# Mutating a nanobody against a MurR/RpiR family regulator

The starting nanobody covers a largely helical patch of aromatic, aliphatic and charged residues, along with both ends of the target chain. The target is a MurR/RpiR family transcriptional regulator from Mesorhizobium, possibly a single domain of it. All structures and binding outcomes here are computed, and none comes from an experiment.

Target sequence: MANVELLAARPVSQRPMPARNGRPTPPPTLVAALASGPKLVAKHPALGDFLRSRWADAAFMTATGMAEATGLPTTTLIRLLAALGYPNFRSFRDTVRAQLRST

Starting nanobody: EVQLVESGGGLVQPGRSLTLSCAASGFTVSNYVMGWYRQAPGKQRELVAAINSNGPLYIDSVRGRFTISRDNAKNSIYLQMNSLRPEDTALYYCARISWFLGPGGSRIYWGQGTQVTVSS

Predicted structure:
Amino acid sequence: MANVELLAARPVSQRPMPARNGRPTPPPTLVAALASGPKLVAKHPALGDFLRSRWADAAFMTATGMAEATGLPTTTLIRLLAALGYPNFRSFRDTVRAQLRST
Amino acid sequence: EVQLVESGGGLVQPGRSLTLSCAASGFTVSNYVMGWYRQAPGKQRELVAAINSNGPLYIDSVRGRFTISRDNAKNSIYLQMNSLRPEDTALYYCARISWFLGPGGSRIYWGQGTQVTVSS
């Protein structure tokens, strides 16, 4: 019999990112990122579906691999992730990997 | 009716090897990110290794010593643990990581765990 747990979204420890005012800001959790851009996610349904139902796969991917999986040019994927609060693909993937580690 | 059954734990001396097995039922393992987690006394549960169709991923402390693998015909995953150290002592859990990420997070399914103890 398997035990079921809800993997709660929580802030993850990551390398601080540069901020405009010189103070580092941690990247958002995946749940927070999805909540902060509902129109952007709705406009790009393959990305939204990926983030909701395949998020853990991103831990194993390159930016090109995720762009292929979402049907986006790589430069578009990176721009959309930046709009969600991840300034580069590494920052996004580190957030995914940290969520896997903290379960 | 997801089920995950771990086996293969035991008491071994440092430097020895063990293979953990996880038999899954109620779903197809190749359709999910599958993982091994461990929880040592007084510590939080931590990822050890994970696997999907793109291959394995390991934490730094086990890379080169542990190998995660999948046998789709047996609907099972394995963890080969070589060169075991006392710090590998923990309860090891097989996990299926849910795909859906909702407002409260994502679901994860755990087995009951199998104890690995590495001691002189």

Numbering is sequential along each chain rather than by an antibody scheme, and residues are the binder's unless marked as the target's. Each candidate is made from and compared with the parent, the best design so far.

## Glutamate in place of Asn52, tryptophan in place of Ile108

This pair is a large predicted loss. In the parent, Asn52 in CDR2 hydrogen-bonds to target Asp57 and rests on target Phe60, while Ile108 in CDR3 lies against target Glu5 and Thr103. The candidate cannot be placed reliably. Repulsion between acids or the bulk of tryptophan could be responsible.

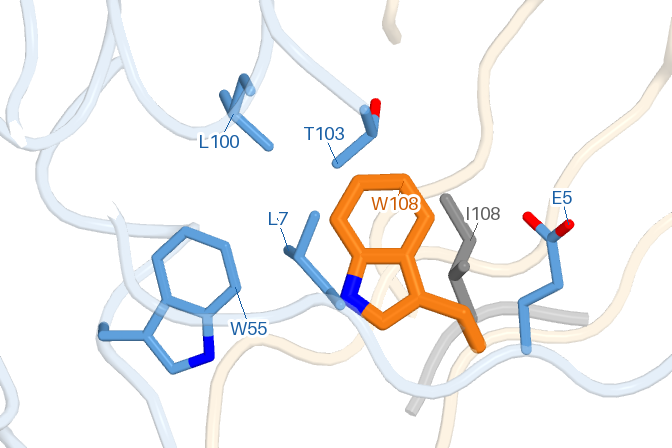
Tryptophan in place of Ile108, overlaid on the parent pose near target Glu5 and Thr103, with the old side chain gray, the new orange and the target blue. The close-ups each come from a single predicted structure, whose polar contacts are dashed; the text counts only contacts that most of the models share.

## Valine in place of Gly104, leucine in place of Gly105

Predicted affinity is essentially unchanged, and the parent stays. Both CDR3 glycines graze the target around its Leu7 and Ala8. Leu105 now meets target Ala8 and Arg107 reaches target Leu6, while Val104 finds no lasting partner. The added contact seems to count for little.

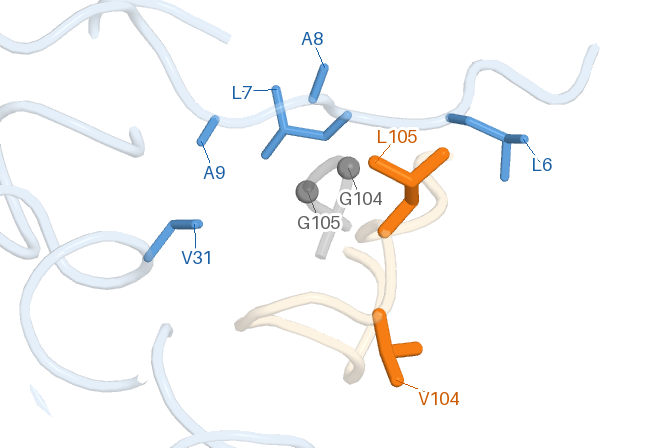
Valine and leucine in place of Gly104 and Gly105, beside target Leu7 and Ala8.

## Glutamine in place of Trp99, proline in place of Phe100

These CDR3 mutations are computed to be favorable, and both carry forward. Trp99 touches target Ser53 and bonds through its backbone to target Trp55. Gln99 instead lies against target Ser53 and Arg54, hydrogen-bonding to the latter's backbone. Proline, like the phenylalanine, makes little contact but may stiffen the loop. Neither mutation can be credited alone.

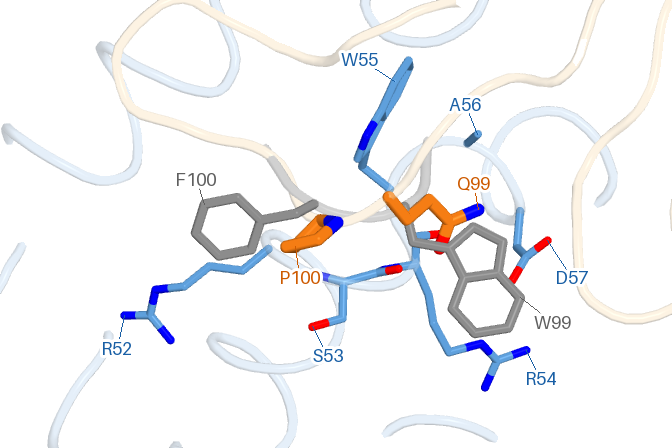
Glutamine and proline in place of Trp99 and Phe100, near target Ser53, Arg54 and Trp55.

## Threonine in place of Asn52, leucine in place of Tyr109

Predicted affinity is far lower. The parent's Asn52 engages target Asp57 and Phe60, and Tyr109 in CDR3 covers target Ala2 and Val4. No dependable binding arrangement emerges for the candidate, so the fault cannot be traced to either site.

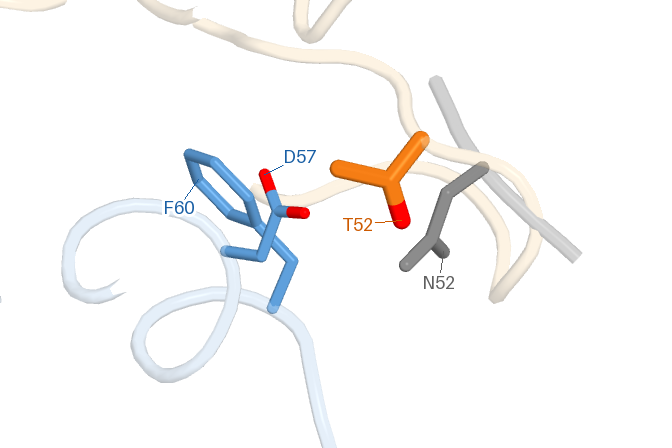
Threonine in place of Asn52, beside target Asp57 and Phe60.

## Lysine in place of Arg107

This CDR3 mutation is computed to be neutral and is not kept. Lysine preserves both the positive charge and the contact with target Val4. Elsewhere, Leu57 gains target Arg97 while Gln99 loses its bond to target Arg54.

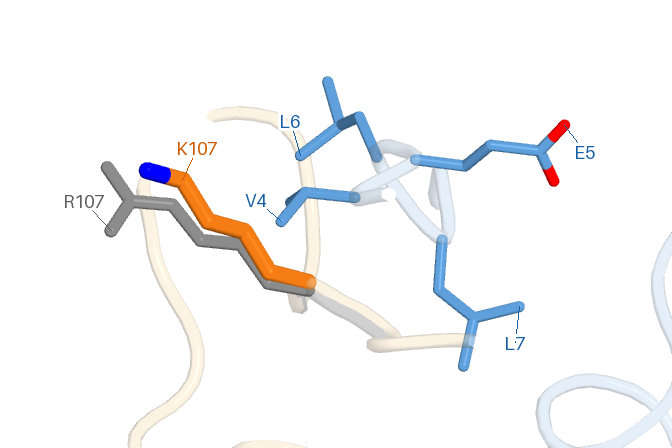
Lysine in place of Arg107, along target Val4 to Leu7.

## Leucine in place of Val33, glycine in place of Ser98

Together these are expected to hurt badly. Val33 in CDR1 fits against target Ala56 and Phe60, but leucine keeps only the latter. Gly98 in CDR3 gives up a faint contact with target Trp55, from which Ile97 and Ser106 also withdraw. Crowding and a looser loop are both plausible causes.

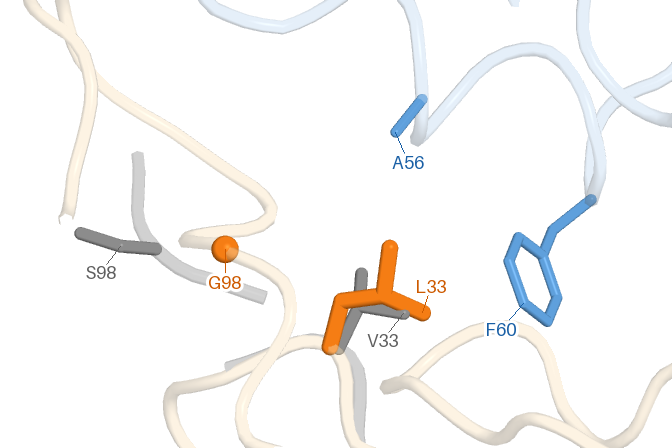
Leucine and glycine in place of Val33 and Ser98, with target Ala56 and Phe60.

## Methionine in place of Val33

The mutation is computed to be strongly unfavorable. Methionine holds target Ala56 but loses target Phe60, and Ile97 again leaves target Trp55. A longer hydrophobic side chain appears to fit this spot less well than compact valine.

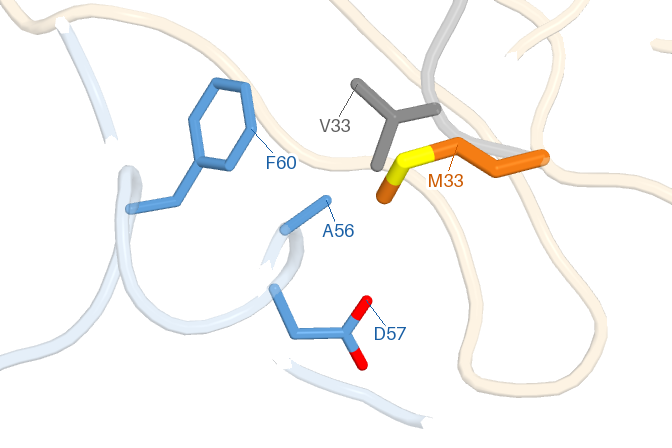
Methionine in place of Val33, near target Ala56, Asp57 and Phe60.

## Glycine in place of Pro103

The result is a large predicted gain, and this candidate becomes the parent. Pro103 in CDR3 only brushes target Val31, and glycine has no stable contact, but the binder shifts. Three hydrogen bonds involving backbone form: Asn31 to target Arg54, Arg45 to target Thr103, and Leu47 to target Arg101. The bond from Asn52 to target Asp57 disappears. Glycine's flexibility probably allows a loop shape that proline's ring disfavors.

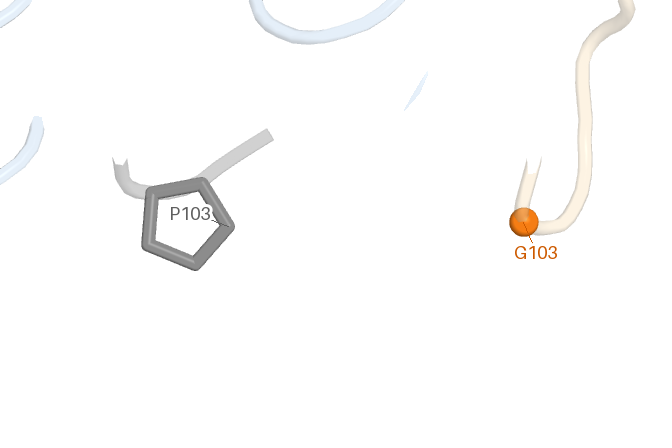
Glycine in place of Pro103, with no target residue near enough to draw.

## Glycine in place of Gln99, leucine in place of Ser106

Predicted affinity is lower with this CDR3 pair. Gly99 retains the backbone bond to target Ser53. Where serine only skims target Arg52, Leu106 presses against it and also engages target Leu7. However, Asn31 and Gly105 lose their bonds to target Arg54 and Ser53, which may outweigh the new packing.

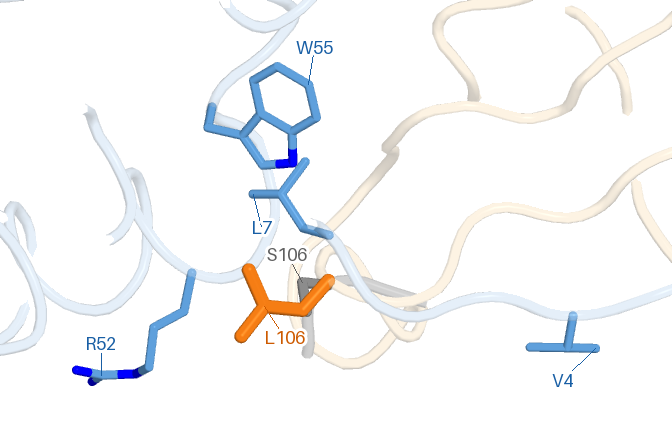
Leucine in place of Ser106, near target Leu7, Arg52 and Trp55.

## Arginine in place of Gln99

A large predicted loss follows. The backbone bond to target Ser53 gives way to simple contact, and the new positive charge sits near target Arg54. Repulsion likely contributes as the binder shifts and sheds all three bonds that came with Gly103.

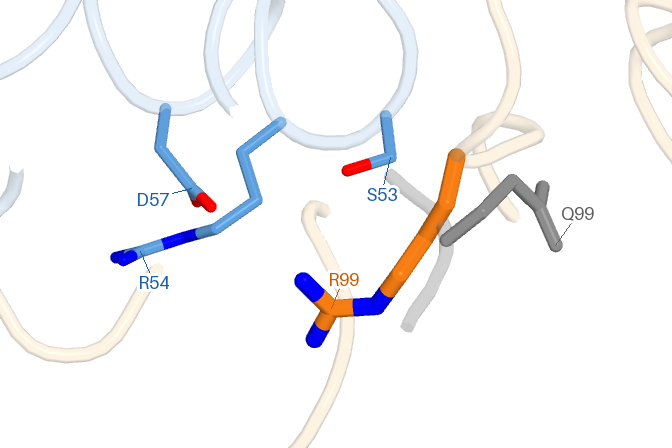
Arginine in place of Gln99, beside target Ser53, Arg54 and Asp57.

## Glycine in place of Ser106

Removing this side chain is expected to hurt greatly. The light touch on target Arg52 vanishes, the binder moves, and Asn31 and Arg45 lose their bonds to target Arg54 and Thr103. Serine may matter more for loop shape than for direct contact.

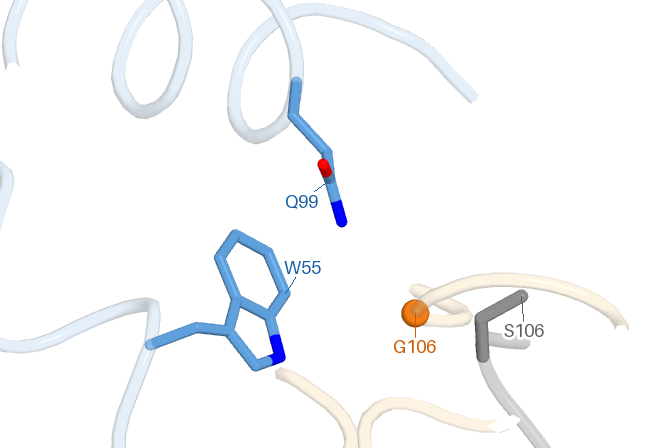
Glycine in place of Ser106, with the target's Trp55 and Gln99.

## Arginine in place of Tyr32, threonine in place of Ile51

This candidate has much lower predicted affinity. Tyr32 in CDR1 grazes target Arg54, whereas arginine has no steady partner. Position 51 in CDR2 stays at the fringe of target Phe60. The bonds gained with Gly103 disappear, though these small local changes do not explain why.

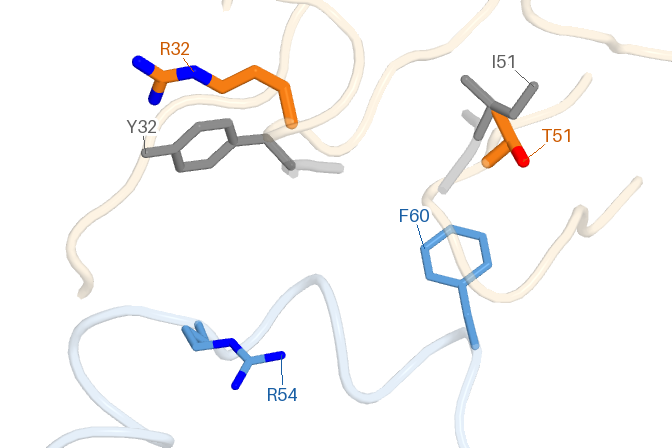
Arginine and threonine in place of Tyr32 and Ile51, near target Arg54 and Phe60.

## Lysine in place of Ser106

Lysine here is computed to be highly unfavorable. It makes no lasting contact, and the shifted binder trades the bonds gained with Gly103 for contacts with target Asp57, Phe60 and Arg97. Since glycine also fares poorly, a disturbed loop is a likelier reason than charge or bulk alone.

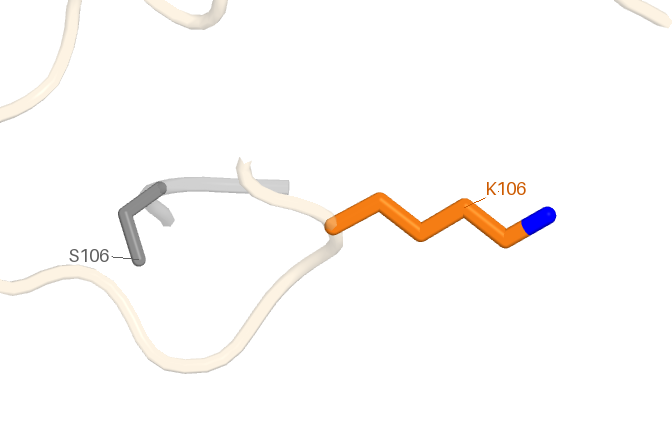
Lysine in place of Ser106, with no target residue within drawing range.

## Alanine in place of Gly104

One added methyl group in CDR3 brings a large predicted loss. A slight contact with target Ser53 goes, Leu101 leaves target Asp49, and the Asn31 and Arg45 bonds break. Valine is tolerated here in the earlier pair, so any need for glycine seems specific to the present loop.

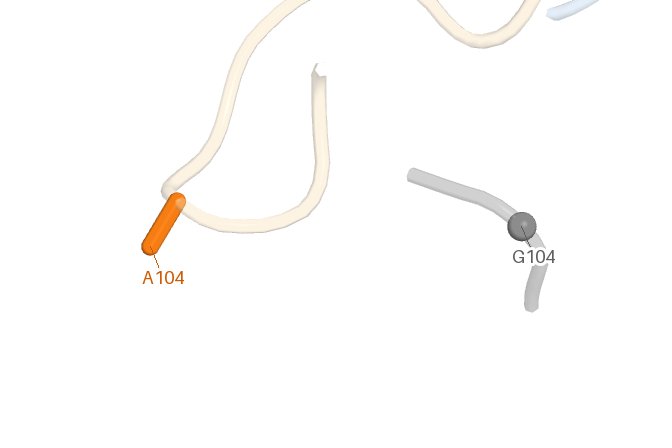
Alanine in place of Gly104, with no target residue close enough to show.

## Histidine in place of Asn54, valine in place of Ser106

The combination is expected to hurt substantially. Asn54 in CDR2 hydrogen-bonds to the backbone of target Phe60, while histidine simply leans on target Phe60 and Met61. Val106 picks up the target's Leu7, Trp55 and Gln99, but the binder shifts and loses the Asn31 and Arg45 bonds. The two effects cannot be separated.

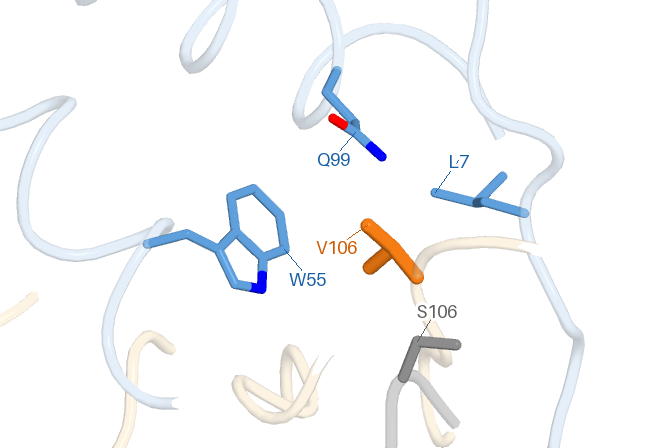
Valine in place of Ser106, near the target's Leu7, Trp55 and Gln99.

## Serine in place of Tyr32

Predicted affinity falls sharply. Serine lacks tyrosine's glancing contact with target Arg54, and the Asn31 and Arg45 bonds go as the binder moves. Both replacements at this position accompany large losses, suggesting that the ring helps position CDR1.

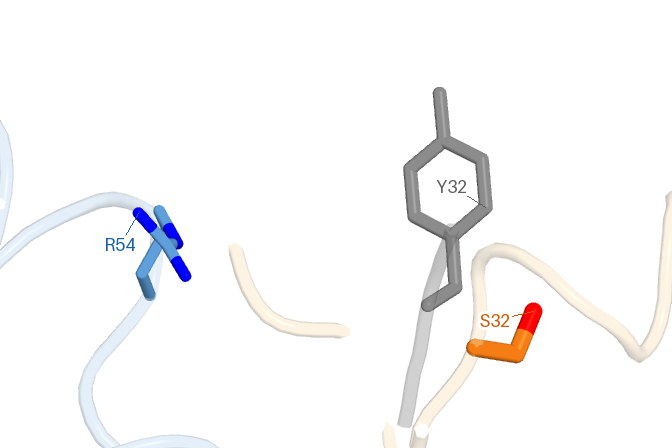
Serine in place of Tyr32, beside target Arg54.

## Isoleucine in place of Val33

This mutation is computed to be very unfavorable. Isoleucine keeps target Ala56 and Phe60 but loses target Asp57, and the binder adopts a different pose. As with leucine and methionine, the side chain may simply be too large.

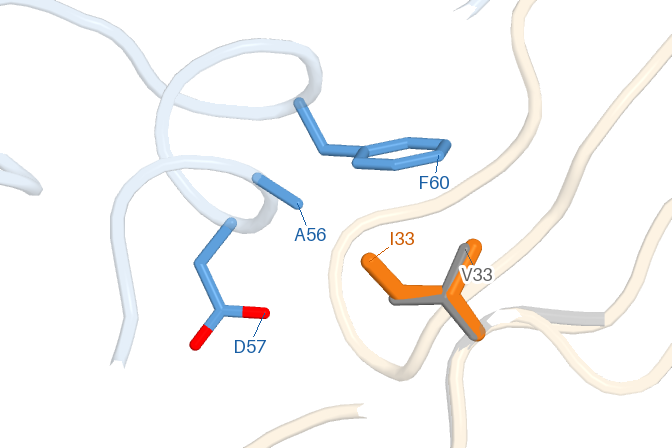
Isoleucine in place of Val33, near target Ala56, Asp57 and Phe60.

## The final design and what the target wants

The best design has glutamine in place of Trp99, proline in place of Phe100 and glycine in place of Pro103. Its predicted affinity is far higher than the starting nanobody's, and its interface is modelled with confidence.

Final sequence: EVQLVESGGGLVQPGRSLTLSCAASGFTVSNYVMGWYRQAPGKQRELVAAINSNGPLYIDSVRGRFTISRDNAKNSIYLQMNSLRPEDTALYYCARISQPLGGGGSRIYWGQGTQVTVSS

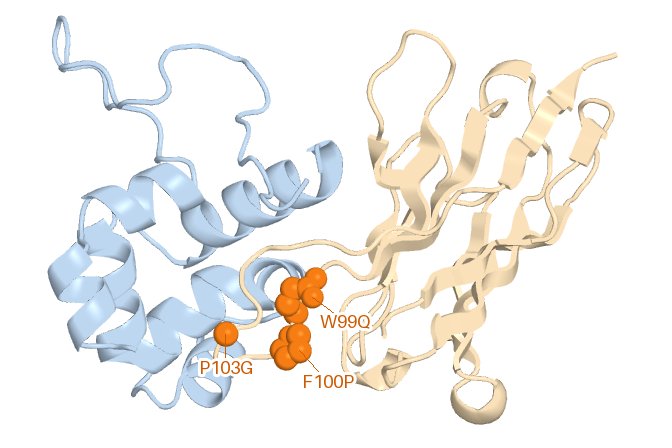
The final complex, with the target pale blue, the binder pale orange and the mutated side chains as orange spheres.

The predictions favor a mostly hydrophobic center, with compact Val33, Asn52 and Leu57 around target Phe60, and Ile97 against target Trp55, Ala56 and Leu100. Framework residues Tyr37, Arg45, Leu47 and Trp110, with Ile108 of CDR3, hold the target's C-terminal end through packing and bonds to its backbone. Further hydrogen bonds join Asn31 to target Arg54, Asn54 to target Phe60, and the backbones of Gln99, Pro100 and Gly105 to target Ser53.

Residues with little direct contact appear to sustain this arrangement, and the predictions prefer glycine at 103 and 104, serine at 106 and tyrosine at 32. They disfavor larger side chains at 33 and a positive charge at 99, next to target Arg54. Extra contact with the target's N-terminal tail, or a restored bond from Asn52 to target Asp57, is not expected to make up for losing the pose in which Asn31 bonds to target Arg54.